# Shaping a minibinder for a Pseudomonas AMP-binding protein

The chemical problem here is to cover a greasy helix and its neighbouring strands, rich in valine, leucine and tryptophan, while accommodating charged side chains at the rim. The target is an AMP-binding protein from an unclassified Pseudomonas, possibly just one domain of it. All structures and binding effects below come from computation rather than experiment.

Target: AAGVGSDNIVPVCMERSVEMVVALLGIVHAGAAWLPLDPELPTTRLAFLIEDADAKVTLTQAQWLSRLPVGHQAWTLDALPQASA

Starting binder: MSKEEKEKRRKKYKKIADEIFEELEKKNEENAKKFGGKKIFKISKKDMRELKKLLFKAFAEEGIDVDLFFKEAKETSKKLKKIVN

Structure prediction before any mutation:
Amino acid sequence: AAGVGSDNIVPVCMERSVEMVVALLGIVHAGAAWLPLDPELPTTRLAFLIEDADAKVTLTQAQWLSRLPVGHQAWTLDALPQASA
Amino acid sequence: MSKEEKEKRRKKYKKIADEIFEELEKKNEENAKKFGGKKIFKISKKDMRELKKLLFKAFAEEGIDVDLFFKEAKETSKKLKKIVN
Repeated sequence: AAGVGSDNIVPVCMERSVEMVVALLGIVHAGAAWLPLDPELPTTRLAFLIEDADAKVTLTQAQWLSRLPVGHQAWTLDALPQASA
Repeated sequence: MSKEEKEKRRKKYKKIADEIFEELEKKNEENAKKFGGKKIFKISKKDMRELKKLLFKAFAEEGIDVDLFFKEAKETSKKLKKIVN
């Protein structure tokens, strides 16, 4: 598959959930690798990890979107019920 | 579906996600060492088929809507391919 072993790392900033599995499957189908991020980390730590990975987009949930650095492209996944614990 | 039924399903989804992540960690132990100890995950097509089998089994046992799950994974992949390609 195109992109396997490539430089494309897609961070996933989500708690363990079915949405995280959706994100992982989407990343693998695209031929990219993923980097799990702890959504409770401070924004400065998340920004460092995202920049270190040279990430173009991070997959997240609506509840964690504000934790990500301003100006970074982030997508939220709404595939399944959104109420979080 | 009642609020209580939705919460019970969310707990079941989380349990399924935990099982999937345990299997992913086992398959990617060498990859984590390759990247300086960071847990960056890459999955072969063979491992992806095995993960899909685990998802189908767990979802069938719990009566979870597998079609919605994979529909969102496909949409995520399409969006990612535009970015990572």

The binder has 85 residues in three helices, with a loop after helix 1 lying against the target's strands. Each variant is built on and compared with the working design, the best one so far.

## The loop and its flanking helices

The first variant is I40V/I43L/S77A. In the loop, Ile40 rests on target Ile9 and Ile43 on target Val28, while Ser77 in helix 3 meets target Gly26 and His29. The set is predicted to be tolerated. Val40 adds target Leu35, Leu43 adds target Leu24, and Ala77 keeps serine's partners. Helix 1 loses some packing, which may offset the gains, and the working design stays.

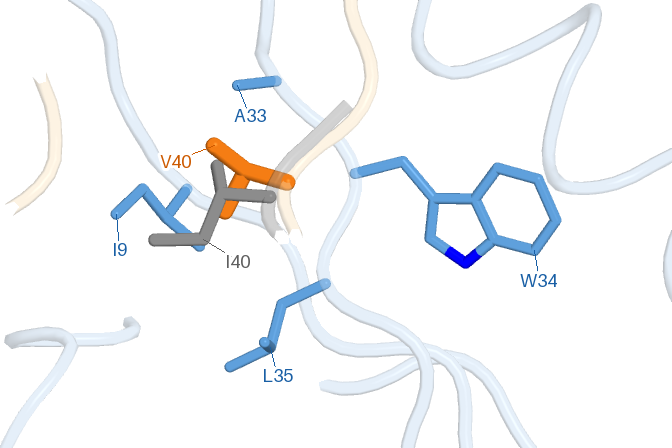
I40V beside target Ile9, Ala33, Trp34 and Leu35, with the old side chain gray, the new one orange and target residues blue. Here and below, any dashes link polar atoms that lie close in one sampled model; some don't hold up in repeat predictions, and the text doesn't count them.

In R10Y/F41Y, Arg10 of helix 1 has no steady partner, whereas Phe41 lies on target Trp34 and Pro36 and forms a backbone hydrogen bond with the tryptophan. The modelled interface is essentially unchanged. Tyr10 stays uninvolved and Tyr41 repeats the phenylalanine's contacts, so its hydroxyl seems to add nothing.

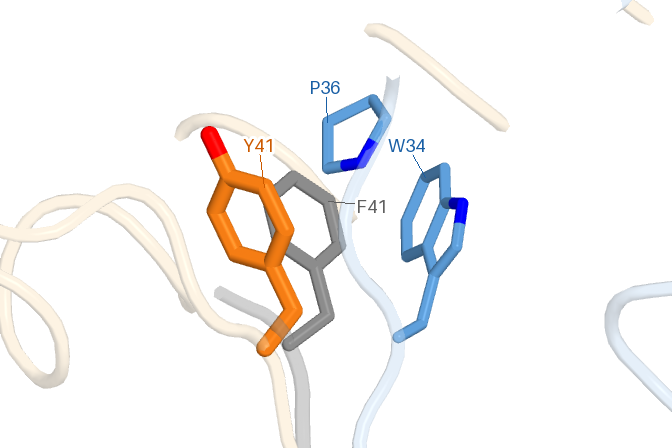
F41Y next to target Trp34 and Pro36.

F41W/E72D changes the same ring, along with Glu72 in helix 3, which only grazes target Val22 and Ala79. The modelled interface deteriorates, and no reliable binding arrangement emerges. The bulky indole may fit poorly against the strand, though Asp72 cannot be cleared of blame.

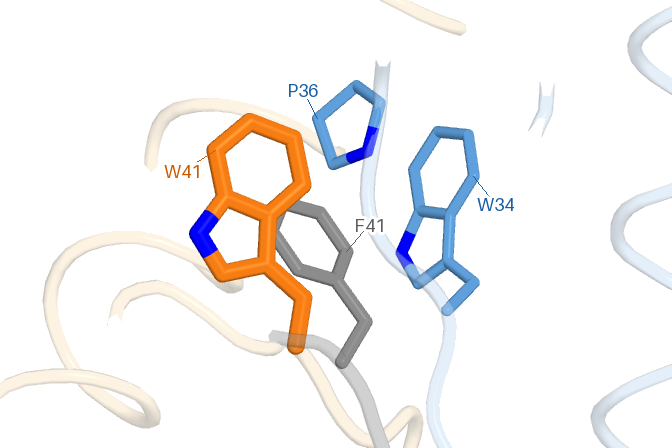
F41W with target Trp34 and Pro36.

R10I/E25R/I40V replaces the idle Arg10, the Ile40 on target Ile9, and Glu25, which forms a salt bridge from helix 1 to target Arg16. This combination is predicted to be damaging. Ile10 finds no partner and Val40 spreads across the strands, but Arg25 puts a positive charge beside Arg16. Repulsion is the likely cost, even though binder Glu22 picks up a salt bridge there.

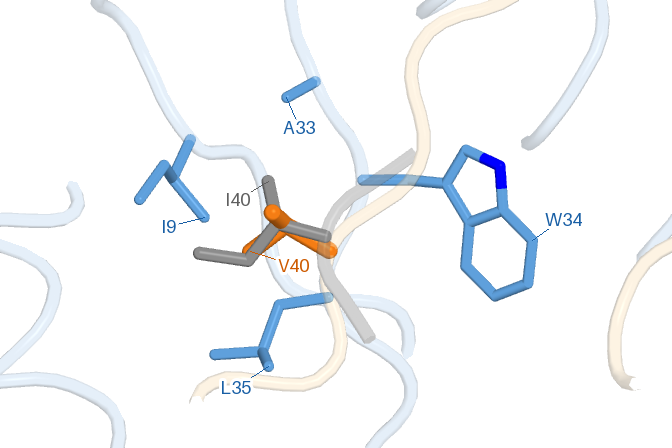
I40V among target Ile9, Ala33, Trp34 and Leu35.

Next comes I43L/K45R/K52Y. Ile43 sits on target Val28; in helix 2, Lys45 has no lasting contact and Lys52 brushes target His29. The modelled interface holds level. Leu43 adds target Trp34, Arg45 remains free, and Tyr52 lies on target Leu25 and His29, hydrogen bonding to the latter. These extra contacts bring no net gain, so the starting design remains in place.

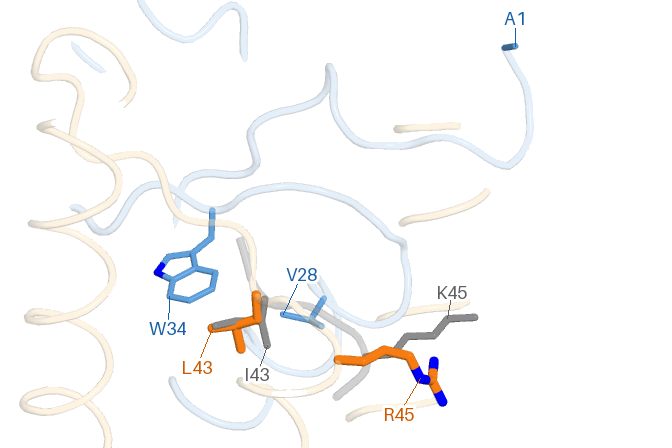
I43L and K45R with target Ala1, Val28 and Trp34.

## Along the target's hydrophobic helix

F41M/L80N swaps the loop's ring on target Trp34 and Pro36, plus binder Leu80, which nestles from helix 3 among target Val10, Ile27, Ala30 and Trp75. The modelled interface deteriorates sharply, leaving no trustworthy placement. A polar amide should be costly in that greasy pocket, although losing the ring may also contribute.

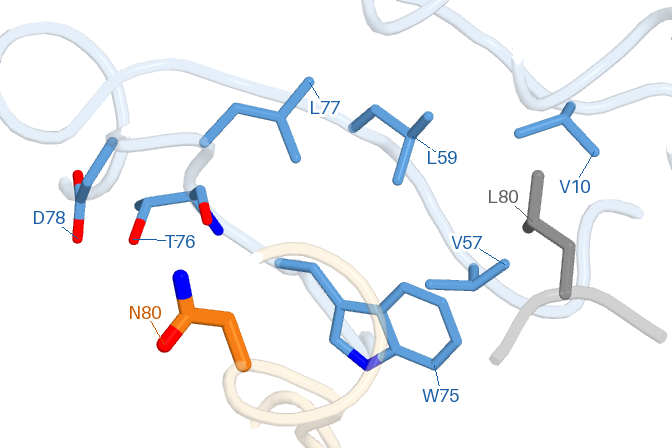
L80N, laid onto the earlier design's pose, near target Val10, Val57, Leu59, Trp75 and Leu77.

L68V/E72T/K79Q stays within helix 3, where Leu68 has no steady contact, Glu72 skims target Val22 and Ala79, and Lys79 leans on target Trp75. The prediction is that all three together are tolerated. Val68 stays free, Thr72 settles on Val22 and Gln79 keeps Trp75, suggesting that neither charge is essential in this arrangement. None is kept.

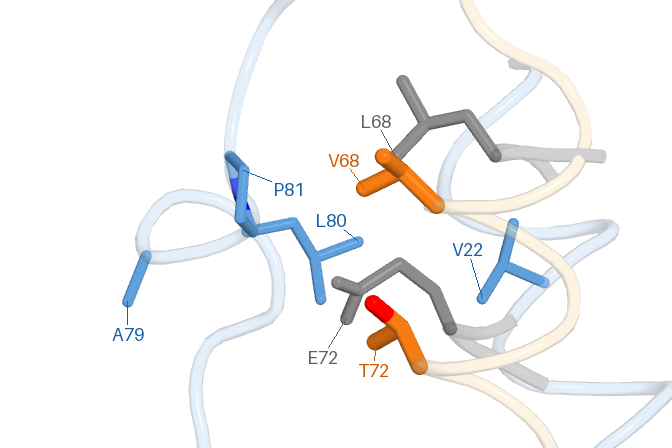
E72T and L68V near target Val22, Ala79, Leu80 and Pro81.

In F21Y/I43M/S77V, Phe21 of helix 1 covers target Arg16, Met20 and Leu24, Ile43 touches target Val28, and Ser77 faces target Gly26 and His29. The swaps are predicted to be damaging, and the binder can no longer be placed with confidence. A buried hydroxyl at 21 or a branched valine crowding the target helix could be responsible, but no swap is isolated.

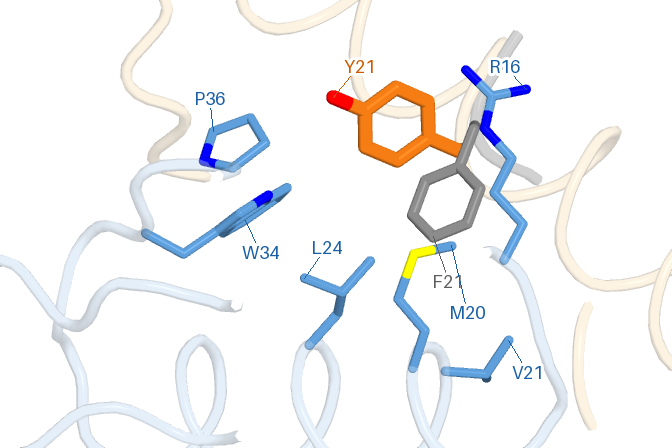
F21Y with target Arg16, Met20, Val21, Leu24, Trp34 and Pro36.

L24P/L68K/F69H alters binder Leu24 in helix 1, which meets the target's own Leu24, together with the unengaged Leu68 and Phe69, which rests on target Val18. The modelled interface improves, and this becomes the working design. The binder shifts: Pro24 meets target Leu25, His69 touches target Val18 and Val22, Lys68 grazes target Pro81, and binder Lys27 reaches target Val28 and Trp34. Proline usually strains a helix, so the benefit may lie in the repositioning.

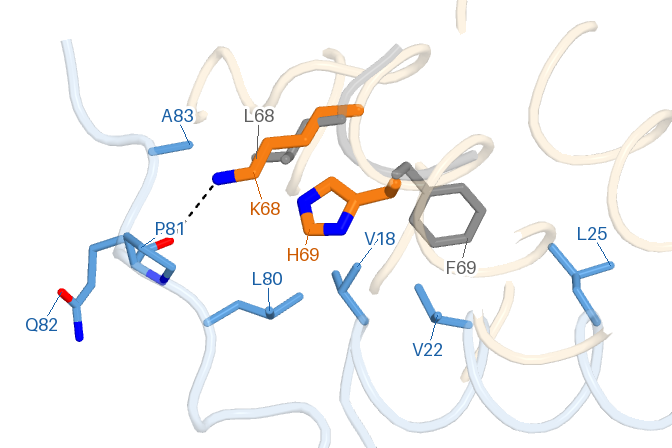
F69H and L68K near target Val18, Val22, Leu25, Leu80 and Pro81.

P24L/T76I then replaces that proline on target Leu25, and Thr76, which faces target Gly26 from helix 3. The pair is predicted to be advantageous and is carried forward. Binder Leu24 now spans target Leu24, Leu25 and Trp34, while Ile76 covers target Val22, Gly26 and Leu77. Both plausibly bury more nonpolar surface, with isoleucine filling space beside a glycine, which has no side chain.

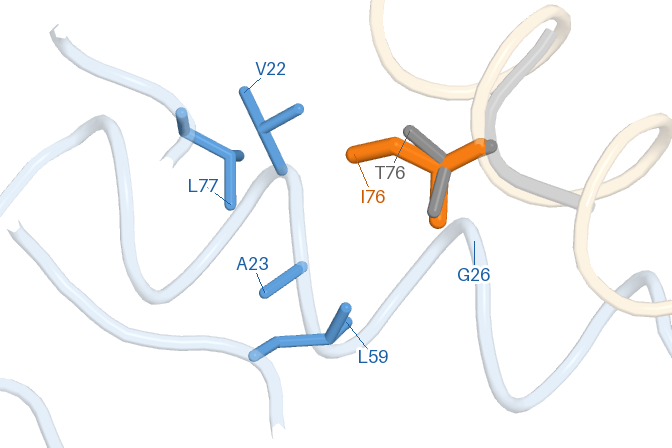
T76I with target Val22, Ala23, Gly26, Leu59 and Leu77.

L24I/F35R/I76H changes both of those residues and Phe35, which lies on target Ile9 and Ala33 from the end of helix 1. Here the modelled interface deteriorates badly, and no dependable complex is found. Arginine and histidine both bring polar groups to greasy patches, a likely penalty, while the effect of Ile24 cannot be separated.

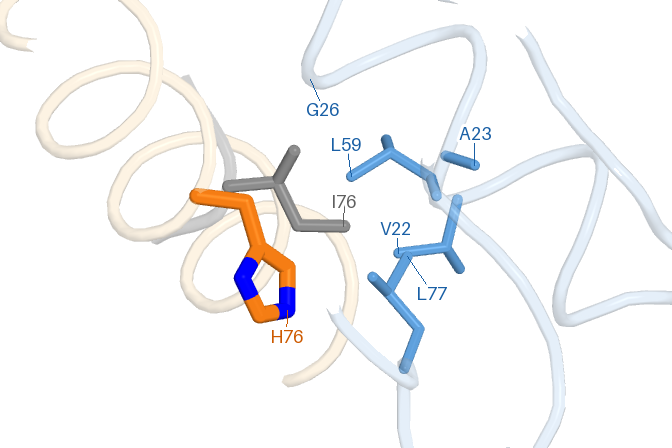
I76H beside target Val22, Gly26, Leu59 and Leu77.

## The polar rim and the target's tail

In E23D/E50K, Glu23 of helix 1 touches target Val28 and hydrogen bonds to His29, while Glu50 of helix 2 just reaches target Arg16. The modelled interface improves, so both swaps join the working design. Asp23 has no steady contact, and Lys50 lies against Arg16 despite their like charges. Binder Phe70 and Glu72 gain packing on the target helix, but the contacts do not really explain the result.

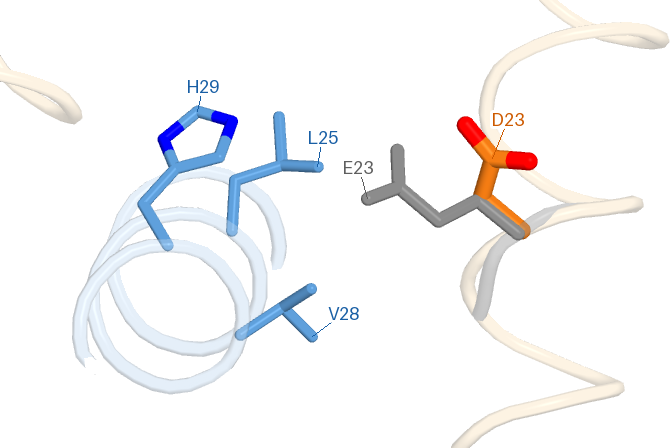
E23D near target Leu25, Val28 and His29.

D23E/K68L/H69F restores three original residues. At this point Asp23 and Lys68 lack steady partners, and His69 only skims target Val22. The set is predicted to be severely damaging. Glu23 touches nothing steadily, Leu68 reaches target Pro81, and Phe69 covers target Val18, Val22, Leu80 and Pro81. However, the binder shifts and its Leu24 leaves target Leu24 and Leu25, which may outweigh those gains.

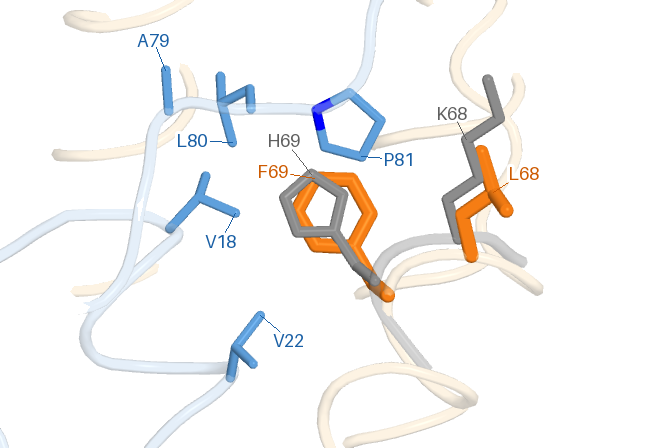
H69F and K68L with target Val18, Val22, Leu80 and Pro81.

K50E/K68L/H69F makes the same helix 3 swaps while reversing the charge of Lys50, which lies against target Arg16. This variant is predicted to be advantageous and becomes the working design. Glu50 forms a salt bridge with Arg16, Leu68 covers target Leu80 and Pro81, and Phe69 sits among target Val18, Val21, Val22, Leu25 and Leu80. Binder Gly63 also makes a backbone hydrogen bond with target Ala83. Only positions 23 and 50 differ from the previous variant, so Asp23, Glu50 or both presumably let this hydrophobic packing pay off.

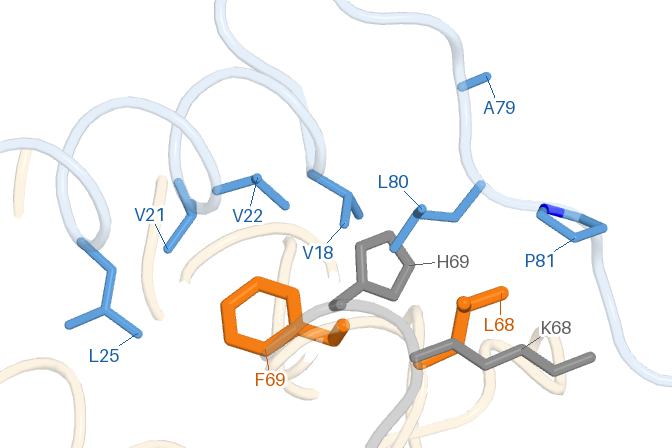
H69F and K68L among target Val18, Val21, Val22, Leu25, Leu80 and Pro81.

## Across the three binder helices

I20V/N31Q concerns helix 1, where Ile20 lightly touches target Val21 and Leu25 and Asn31 rests on target Ala33. The modelled interface barely changes. Val20 settles on Leu25, and the longer Gln31 adds packing and a hydrogen bond to the backbone of target Trp34. That bond may merely replace one with water, and neither swap is adopted.

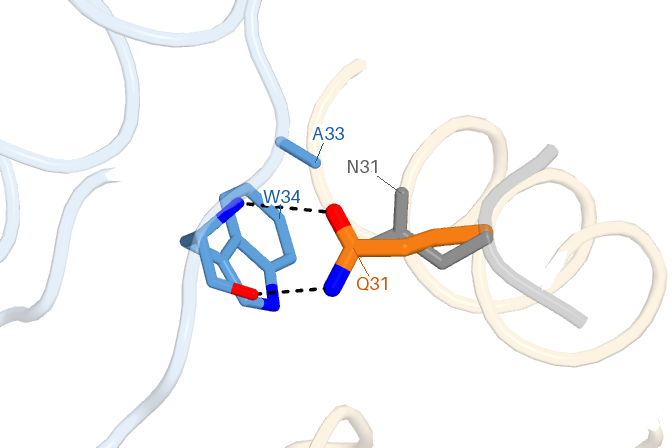
N31Q beside target Ala33 and Trp34.

In Y13L/E62Y/S77A, Tyr13 is now disengaged, Glu62 ends helix 2 against target Gln82, and Ser77 contacts target Gly26 and His29 while hydrogen bonding to the Ala30 backbone. The trio is predicted to be tolerated, without displacing the working design. Leu13 stays free, Tyr62 keeps Gln82 and takes over Gly63's backbone bond to target Ala83, and Ala77 fits against all of serine's partners. The serine hydroxyl therefore looks dispensable.

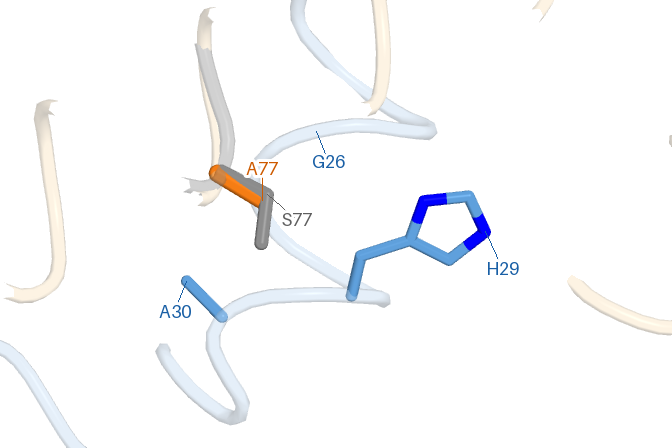
S77A against target Gly26, His29 and Ala30.

N31I/L54K replaces Asn31 on target Ala33 and Leu54, which lies on target Ser17 and Val18 from helix 2. Again the modelled interface is about the same, and nothing is kept. Ile31 adds target Trp34, while Lys54 turns toward target Arg16. Packing gained at one end may balance packing lost at the other.

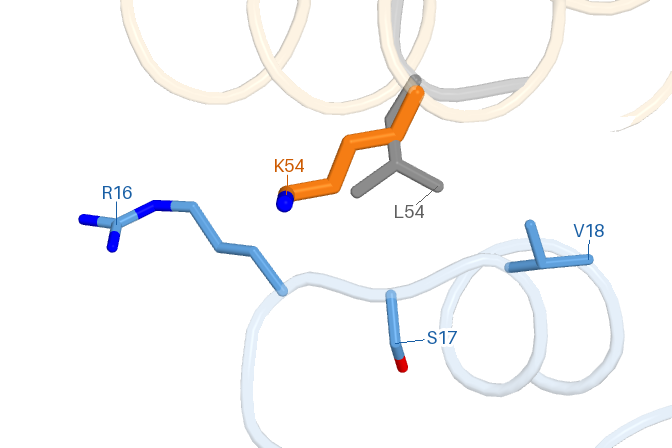
L54K near target Arg16, Ser17 and Val18.

K27H/F41Y/I83L involves three engaged residues. Lys27 lies across target Val28 and Trp34 and hydrogen bonds to the Ala32 backbone. Phe41 now rests on target Ile9 and Leu35, with a backbone bond to Trp34, and Ile83 in helix 3 touches target Lys56 and Trp75. The modelled interface deteriorates steeply. The binder shifts, His27 loses lysine's contacts, Tyr41 returns to target Trp34 and Pro36, and Leu83 adds target Val57. Losing lysine's reach is a plausible cause, though tyrosine, harmless earlier, may suit this arrangement less.

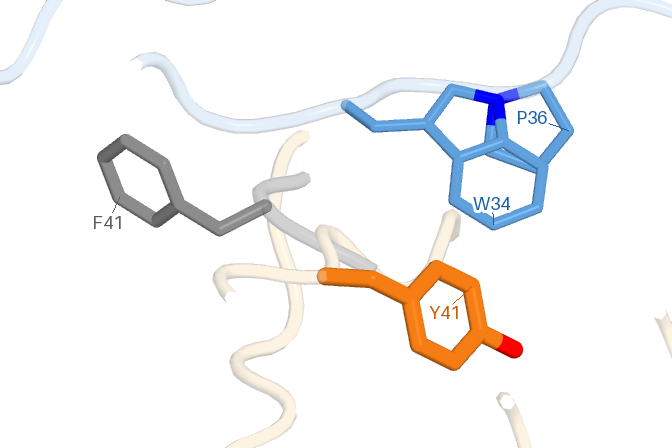
F41Y with target Trp34 and Pro36, the old binder laid onto the new pose.

D23E/I40V/I76V lengthens the unengaged Asp23 and trims both Ile40, on target Leu35, and Ile76, on target Gly26 and Leu77. It is predicted to be highly damaging. Glu23 has no steady partner, Val40 adds target Ile9 and Ala33, and Val76 keeps its neighbours. Yet the binder shifts, pulling its Leu24 off target Leu25 and its Lys27 off target Val28. Both variants that restore Glu23 move this way, hinting at an indirect role for Asp23, though neither isolates it.

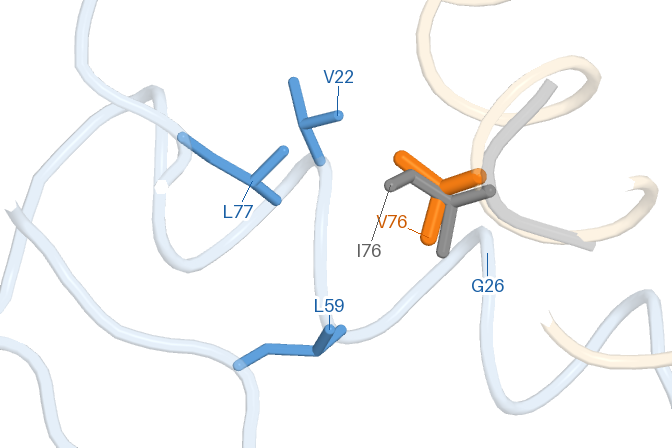
I76V with target Val22, Gly26, Leu59 and Leu77.

## The whole interface

The best design overall is the one produced by K50E/K68L/H69F: MSKEEKEKRRKKYKKIADEIFEDLEKKNEENAKKFGGKKIFKISKKDMRELKKLLFKAFAEEGIDVDLFFKEAKEISKKLKKIVN

Its modelled interface is confidently placed and far better than the starting one. Because the other accepted swaps are later reversed, it differs from the start only by E23D/T76I, although many unchanged residues now have different partners.

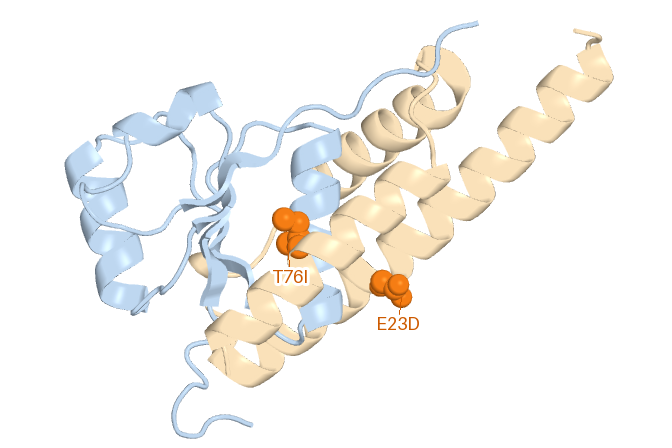
The final complex, with the target pale blue, the binder pale orange and side chains that differ from the start shown as orange spheres.

The predictions favor broad nonpolar coverage of the target helix by binder Leu24, Leu51, Phe69 and Ile76, with binder Leu80 in the pocket beside target Trp75 and Leu68 against the target's tail. On the strands they favor rings at binder positions 35 and 41, the latter keeping its backbone bond to target Trp34, and the long Lys27 reaching target Ala32. Position 77 suits a small serine or alanine.

At the rim, the predictions favor acidic binder residues at 47 and 50 facing target Arg16, and the short Asp23, for reasons the contacts leave unclear. Binder positions 13, 20, 31 and 62 look permissive. Since every variant combines swaps, the warnings are inferences: avoid charged or strongly polar replacements at 35, 76 and 80, extra bulk at 41 or 77, and changes that pull helix 1 off target Leu25 and Val28.